# Interface mutations in a nanobody modelled against Serratia DNA polymerase III subunit theta

The nanobody covered a largely helical surface of DNA polymerase III subunit theta from Serratia, comprising a hydrophobic patch, a polar rim beside it and the neighbouring N-terminal loop. All structures and binding outcomes here were computed, and none was measured experimentally.

Target sequence: MSLYYRGYSGNYVGKLHADIAASCVAGKERLNLPVTPALVEAEQPEHLRRYFKQRLEHYRQVAQRLPPEKING

Starting nanobody: QLQLVESGGGLVQAGGSMRLSCAASGSIRFSPMGWHRQAPGKQRELVAAINDDFILYDDSVKGRFTISRDNTKNTVYLQMNSLKVEDTAVYYCARYIPSSGKRAYWGQGTQVTVSS

Numbering is sequential along each chain and follows no antibody scheme. Initially, binder residues Pro32, Leu46, Ala49, Phe54 and Tyr96 covered the patch around target Leu16 and Ile20. Binder Asn51 and Asp53, in CDR2, met the rim at target Asp19, Arg55, His58 and Tyr59, while CDR3 ran past target His17 and along the N-terminal loop. Each round mutated the incumbent, the best design up to that point, and was judged against it. All mutations were in the binder.

Round 1. Asn51→His with Arg103→Trp was evaluated for its effect on binding, and the prediction was strongly unfavorable. Asn51 had hydrogen-bonded to target Asp19 and Tyr59, and Arg103 had rested against target Tyr4. The variant could not be placed reliably on the target, and the loss could not be assigned to either new ring alone.

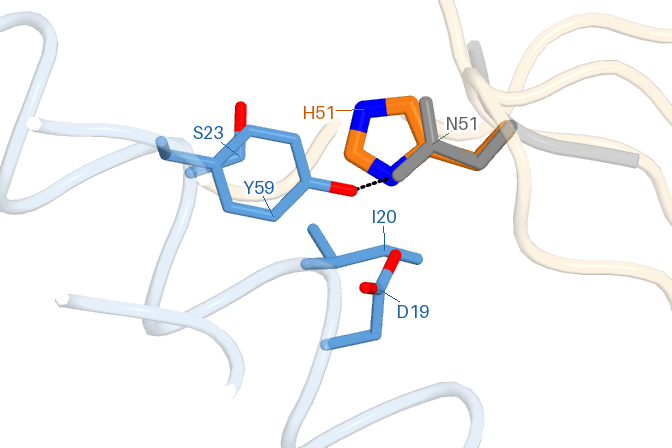
Asn51→His near target Asp19, Ile20, Ser23 and Tyr59, with the old side chain gray, the new one orange and target residues blue. Here and below, any dashes link polar atoms that lie close in one sampled model; some don't hold up in repeat predictions, and the text doesn't count them.

Round 2. Predicted binding after Gly101→Pro improved, and the variant became the incumbent. This CDR3 position kept its backbone hydrogen bond to target His17, added one to Tyr5 and now packed against His17 and Ile20. Elsewhere, binder Asn51 gained a hydrogen bond to target Ser23, and binder Pro98 reached target Cys24. Proline probably helped both by supplying nonpolar surface and by restricting a loop that glycine had left flexible.

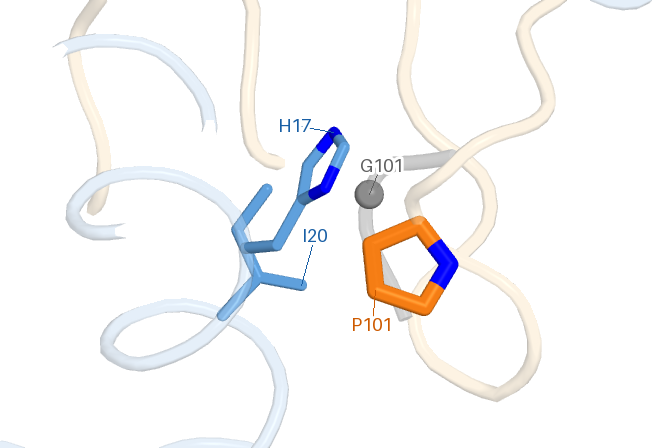
Gly101→Pro beside target His17 and Ile20.

Round 3. Against the incumbent, Tyr96→Pro was predicted to bind far more weakly. The CDR3 tyrosine had lain across target Tyr5, Leu16 and Ile20, and no dependable complex emerged without it. Proline removed an aromatic cover from the hydrophobic patch and may also have distorted the base of the loop.

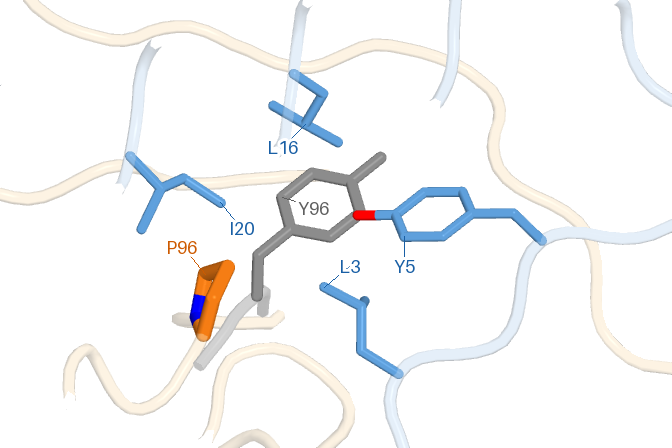
Tyr96→Pro with target Leu3, Tyr5, Leu16 and Ile20.

Round 4. Were the binder to take on Lys102→Phe and Tyr105→Asp, the expected result would be a loss of binding. Position 102 stayed against target His17 and reached Tyr4, but lost its main-chain hydrogen bond with Tyr5. Position 105 exchanged packing against target Ser2 for a hydrogen bond. Binder Pro101 also came off target Ile20, suggesting that the pair disturbed the seating of CDR3.

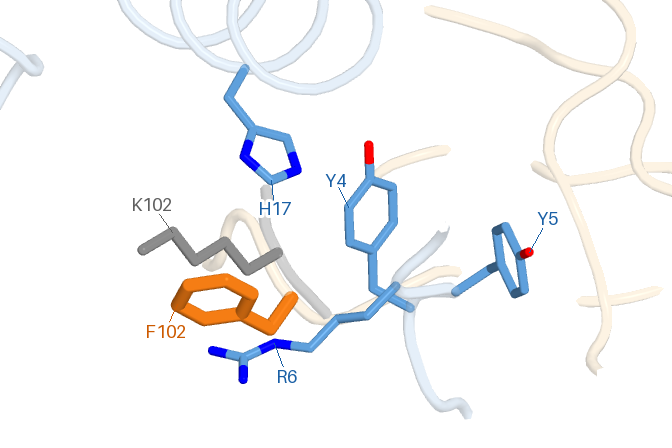
Lys102→Phe among target Tyr4, Tyr5, Arg6 and His17.

Round 5. Asp52→Leu was evaluated, and the computed call was favorable, so it joined Pro101 in the incumbent. Both side chains lay against target Tyr59, and neighbouring binder Asp53 gained packing with target His58. Leucine plausibly suited the aromatic ring better than a carboxylate, which is costly to shield from water.

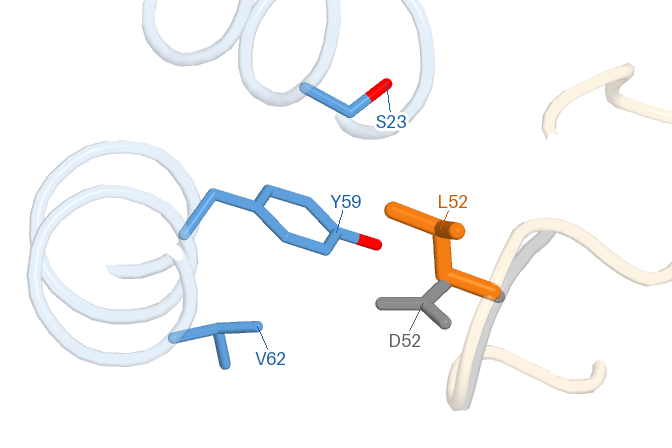
Asp52→Leu near target Ser23, Tyr59 and Val62.

Round 6. Modelled binding after Asn51→His alone was sharply reduced. Asparagine had hydrogen-bonded to target Asp19 and Ser23, whereas histidine kept only the Ser23 bond. Binder Asp53 lost its packing with target His58, although binder Phe30 reached target Lys70. The ring was probably a poor fit for a site suited to a small amide, and this mutation could have sufficed for the loss in round 1.

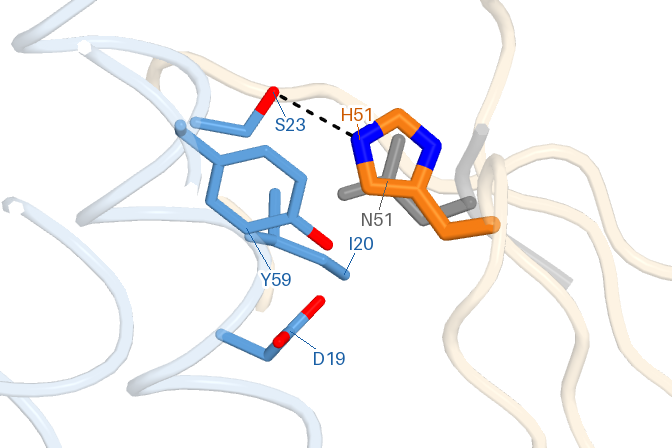
Asn51→His with target Asp19, Ile20, Ser23 and Tyr59.

Round 7. Relative to the incumbent, Ala104→Ile gave weaker predicted binding. Alanine had only grazed target Met1, Ser2, Leu3 and Tyr5, and isoleucine found no lasting contact. The binder shifted, and its Asp53 lost both the salt bridge to target Arg55 and the packing with His58. A branched side chain may have been hard to accommodate beside the target's N-terminal loop.

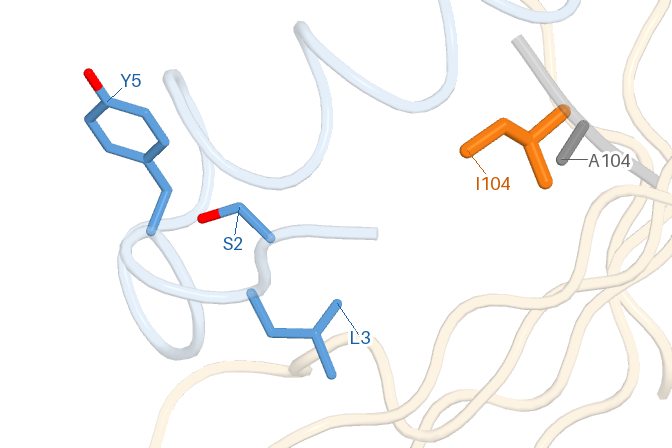
Ala104→Ile beside target Ser2, Leu3 and Tyr5.

Round 8. Adopting Phe54→Val and Tyr105→Ser would, by prediction, bring a large loss of binding. Phe54 had packed against target Leu16 and Asp19, whereas valine merely brushed the polar rim. Serine did not retain the contact of Tyr105 with target Met1. The binder moved, and its Leu56 left target Tyr12. Reduced coverage of the helix was a likely cause, though the two mutations were not separated.

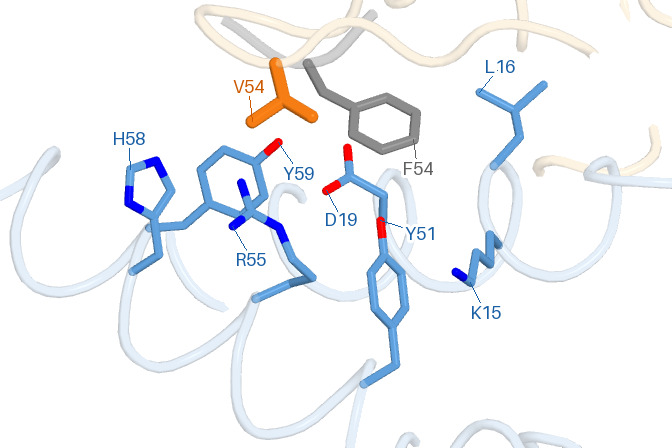
Phe54→Val with target residues including Leu16, Asp19, Arg55 and Tyr59.

Round 9. Asp53→Trp was assessed, and the predicted effect on binding was strongly unfavorable. Aspartate had formed a salt bridge with target Arg55 and had hydrogen-bonded to and packed against His58. The variant had no trustworthy placement, plausibly because a bulky neutral ring could not replace a compact acid at this basic part of the rim.

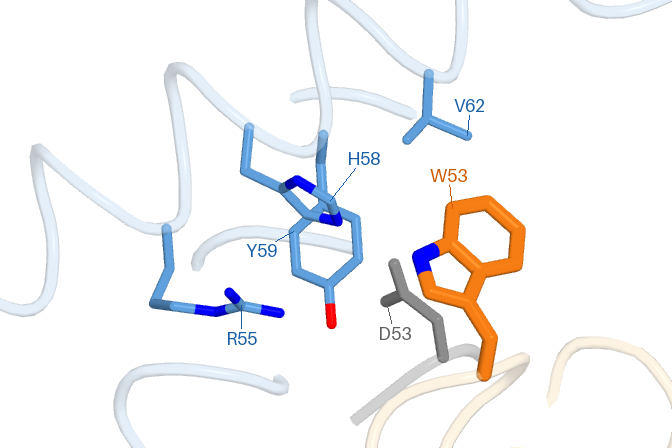
Asp53→Trp, with the variant laid onto the earlier design's pose, near target Arg55, His58, Tyr59 and Val62.

Round 10. Computed binding after Phe54→His was essentially unchanged, and the incumbent stayed. In a shifted pose, histidine left target Leu16 but remained against Asp19, reached Arg55 and hydrogen-bonded to Tyr51. Binder Leu56 moved from target Tyr12 to Lys15. At this border between patch and rim, new polar contacts appeared to offset lost hydrophobic ones.

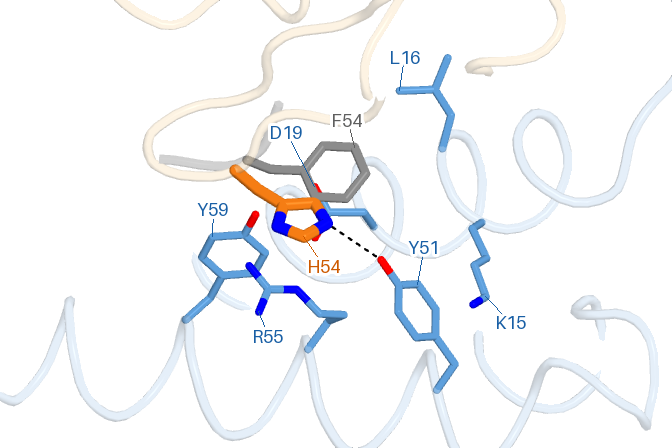
Phe54→His among target Lys15, Leu16, Asp19, Tyr51, Arg55 and Tyr59.

Round 11. Compared with the incumbent, Pro32→Ile was modelled as binding far more weakly. This CDR1 proline had sat against target Ile20, and the variant yielded no reliable bound arrangement. Since isoleucine is also nonpolar, the compact shape or backbone constraint of proline probably mattered more than hydrophobicity alone.

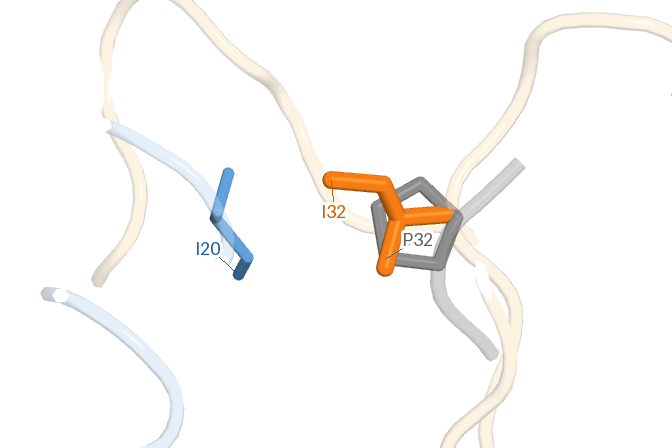
Pro32→Ile beside target Ile20.

Round 12. Were the binder to carry Phe30→Glu and Leu52→Ile, no appreciable change in binding would be expected, and neither was kept. Position 30 in CDR1 had no persistent target contact in either form. Isoleucine met target Tyr59 as leucine had, consistent with that site accepting either aliphatic shape.

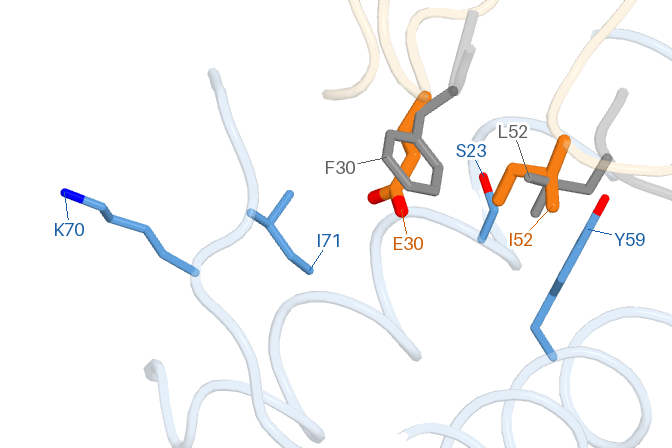
Leu52→Ile and Phe30→Glu with target Ser23, Tyr59, Lys70 and Ile71.

Round 13. Leu52→Thr with Ile97→Leu was evaluated, and the prediction was unfavorable. Threonine replaced packing against target Tyr59 with a hydrogen bond, and binder Asp53 lost its packing with target His58. Position 97, previously without a stable contact, only skimmed target Ser2 and Ile20. The result fitted a nonpolar preference at position 52, although Leu97 may have contributed.

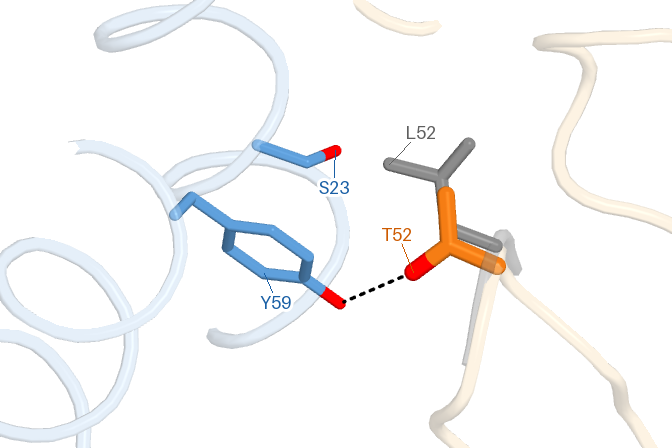
Leu52→Thr near target Ser23 and Tyr59.

Round 14. Predicted binding after Pro101→Ser was reduced. Proline had made backbone hydrogen bonds to target Tyr5 and His17 and packed against His17 and Ile20, and serine sustained none of these. Together with the glycine comparison, this suggested that the ring held the backbone in position as well as making contacts itself.

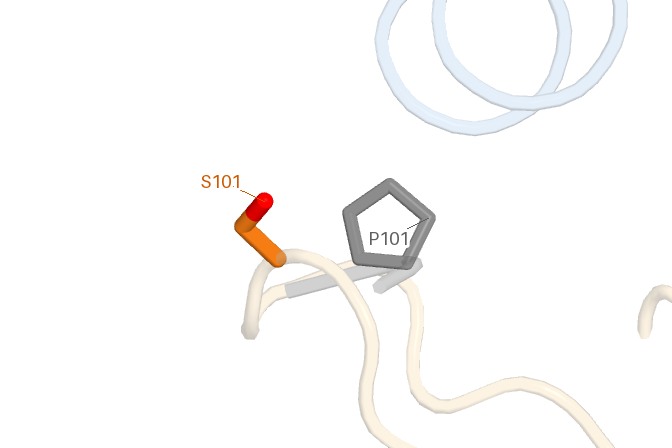
Pro101→Ser, with the old binder laid onto the new pose and no target residue close enough to be drawn.

Round 15. Against the incumbent, Tyr96→Phe gave weaker computed binding. The ring still covered target Leu16 and Ile20 but no longer met Tyr5, while binder Trp106 picked up target Met1. The tyrosine hydroxyl seemed to extend the side chain's reach toward the N-terminal loop, although no hydrogen bond from it to the target was seen.

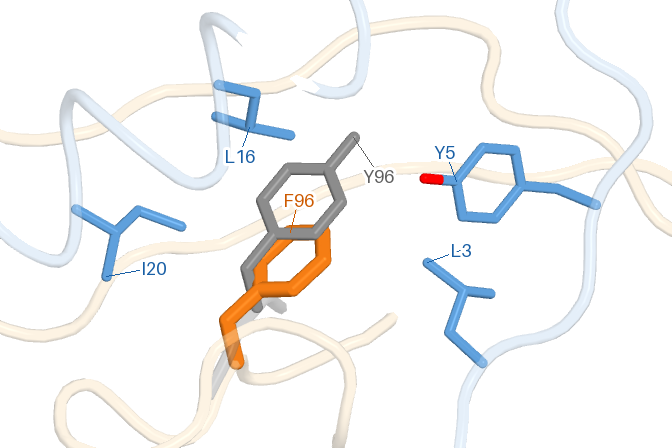
Tyr96→Phe with target Leu3, Tyr5, Leu16 and Ile20.

Round 16. Taking on Ala104→Phe would be expected to cause a large loss of binding. Where alanine had made only glancing contacts, phenylalanine packed against target Tyr5, Leu16 and His17 and formed a main-chain hydrogen bond with Leu3. However, the binder shifted, with CDR2 reaching target Gly27 and Arg30. Binder Leu46, Ala49 and Asn51 lost their respective interactions with target Val13, Leu16 and Asp19. The large ring apparently gained its contacts by displacing more valuable ones.

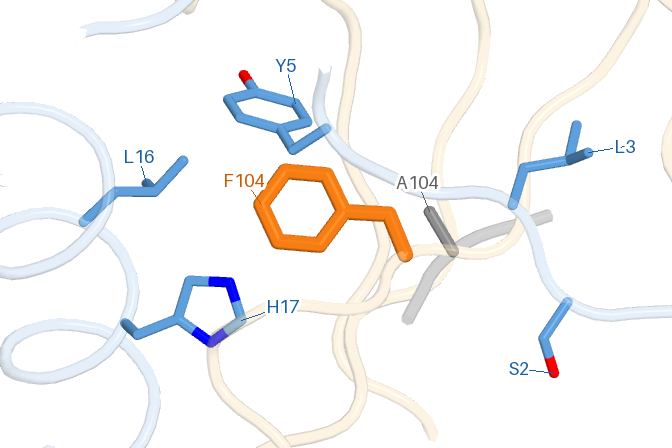
Ala104→Phe among target Ser2, Leu3, Tyr5, Leu16 and His17.

Round 17. Lys102→Ala with Tyr105→Asn was assessed, and the computed call was neutral, leaving the incumbent in place. Lysine had packed against target Tyr4 and His17, which alanine touched only lightly, and asparagine gave up the contact with target Met1. Neither original side chain therefore seemed essential.

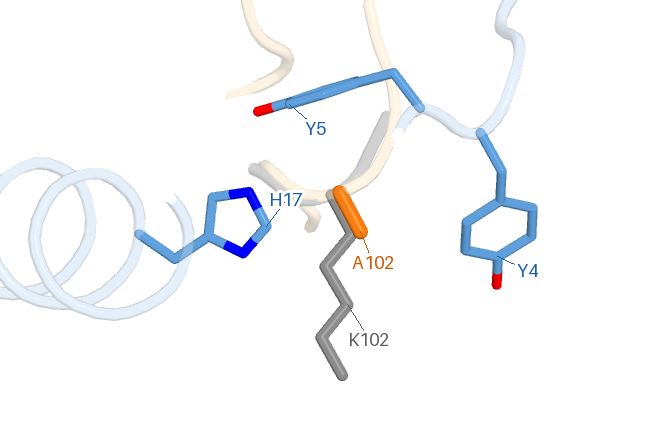
Lys102→Ala near target Tyr4, Tyr5 and His17.

Round 18. Modelled binding after Asn51→Met was reduced. Methionine lay against target Asp19, Ile20 and Ser23 without either of asparagine's hydrogen bonds, and the binder adopted a different pose. As with histidine, added packing appeared to be a poor exchange for the bond to Asp19.

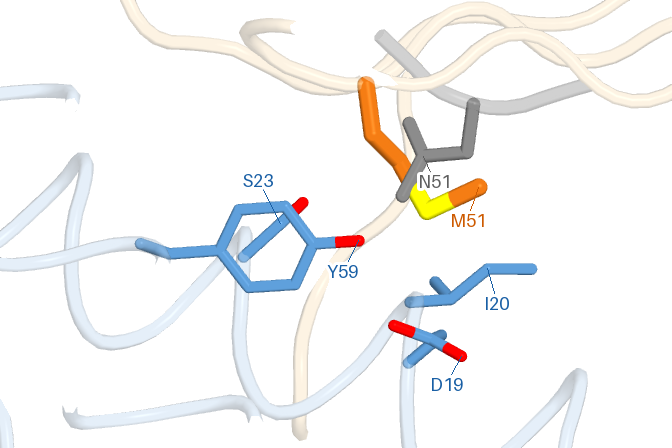
Asn51→Met with target Asp19, Ile20, Ser23 and Tyr59.

Round 19. Compared with the incumbent, Arg103→Asp with Tyr105→Ile gave stronger predicted binding, and both were kept. The pose shifted, and position 103 moved from target Ser2 to Tyr4. Position 105 exchanged packing against target Met1 for a faint contact with Leu3. Smaller side chains or the charge reversal may have let the N-terminal loop settle differently, but the contacts did not clearly explain the gain, and neither mutation was tested alone.

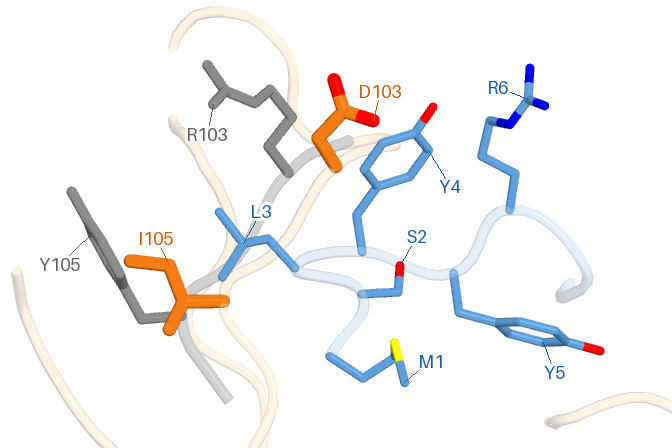
Arg103→Asp and Tyr105→Ile along target residues Met1 to Arg6.

The best design overall carried Asp52→Leu, Gly101→Pro, Arg103→Asp and Tyr105→Ile. Its predicted binding ranked far above that of the starting nanobody, and its interface was modelled with moderate confidence.

Final nanobody: QLQLVESGGGLVQAGGSMRLSCAASGSIRFSPMGWHRQAPGKQRELVAAINLDFILYDDSVKGRFTISRDNTKNTVYLQMNSLKVEDTAVYYCARYIPSSPKDAIWGQGTQVTVSS

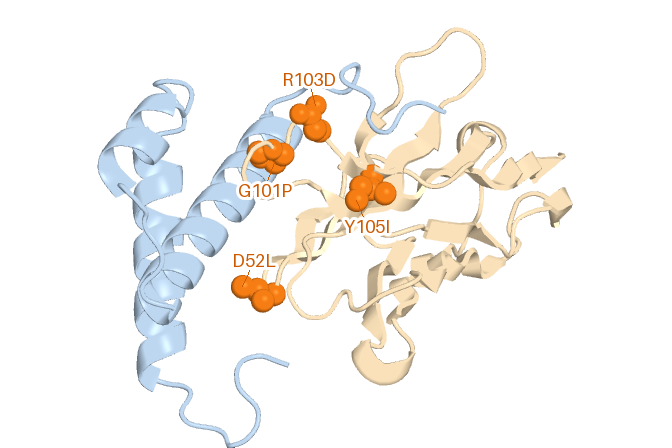
The whole final complex, with the target pale blue, the binder pale orange and side chains that differ from the start as orange spheres.

Taken together, the predictions favored a binder that covered target Leu16, His17 and Ile20 with closely fitting rings. Binder Pro32, Tyr96 and Pro101 each outranked every alternative tried, including the conservative phenylalanine at 96. Framework residues completed this surface in the final model, with binder Leu46 against target Val13 and Leu16 and binder Trp106 against target Tyr5 and Tyr8, but they were never varied.

At the rim, the predictions favored a small amide at binder position 51 for target Asp19 and Ser23, an aliphatic residue at 52 for target Tyr59, and aspartate at 53 near target His58 and Arg55, although the salt bridge was absent from the final model. Binder position 54 accepted either phenylalanine or histidine.

Along the target's N-terminal loop, binder positions 102, 103 and 105 were more adaptable, with Asp103 and Ile105 favored as a pair and Phe102 and Asp105 disfavored as a pair. The predictions argued chiefly against enlarging binder Asn51, Asp53 or Ala104, even where the larger side chain made new contacts of its own.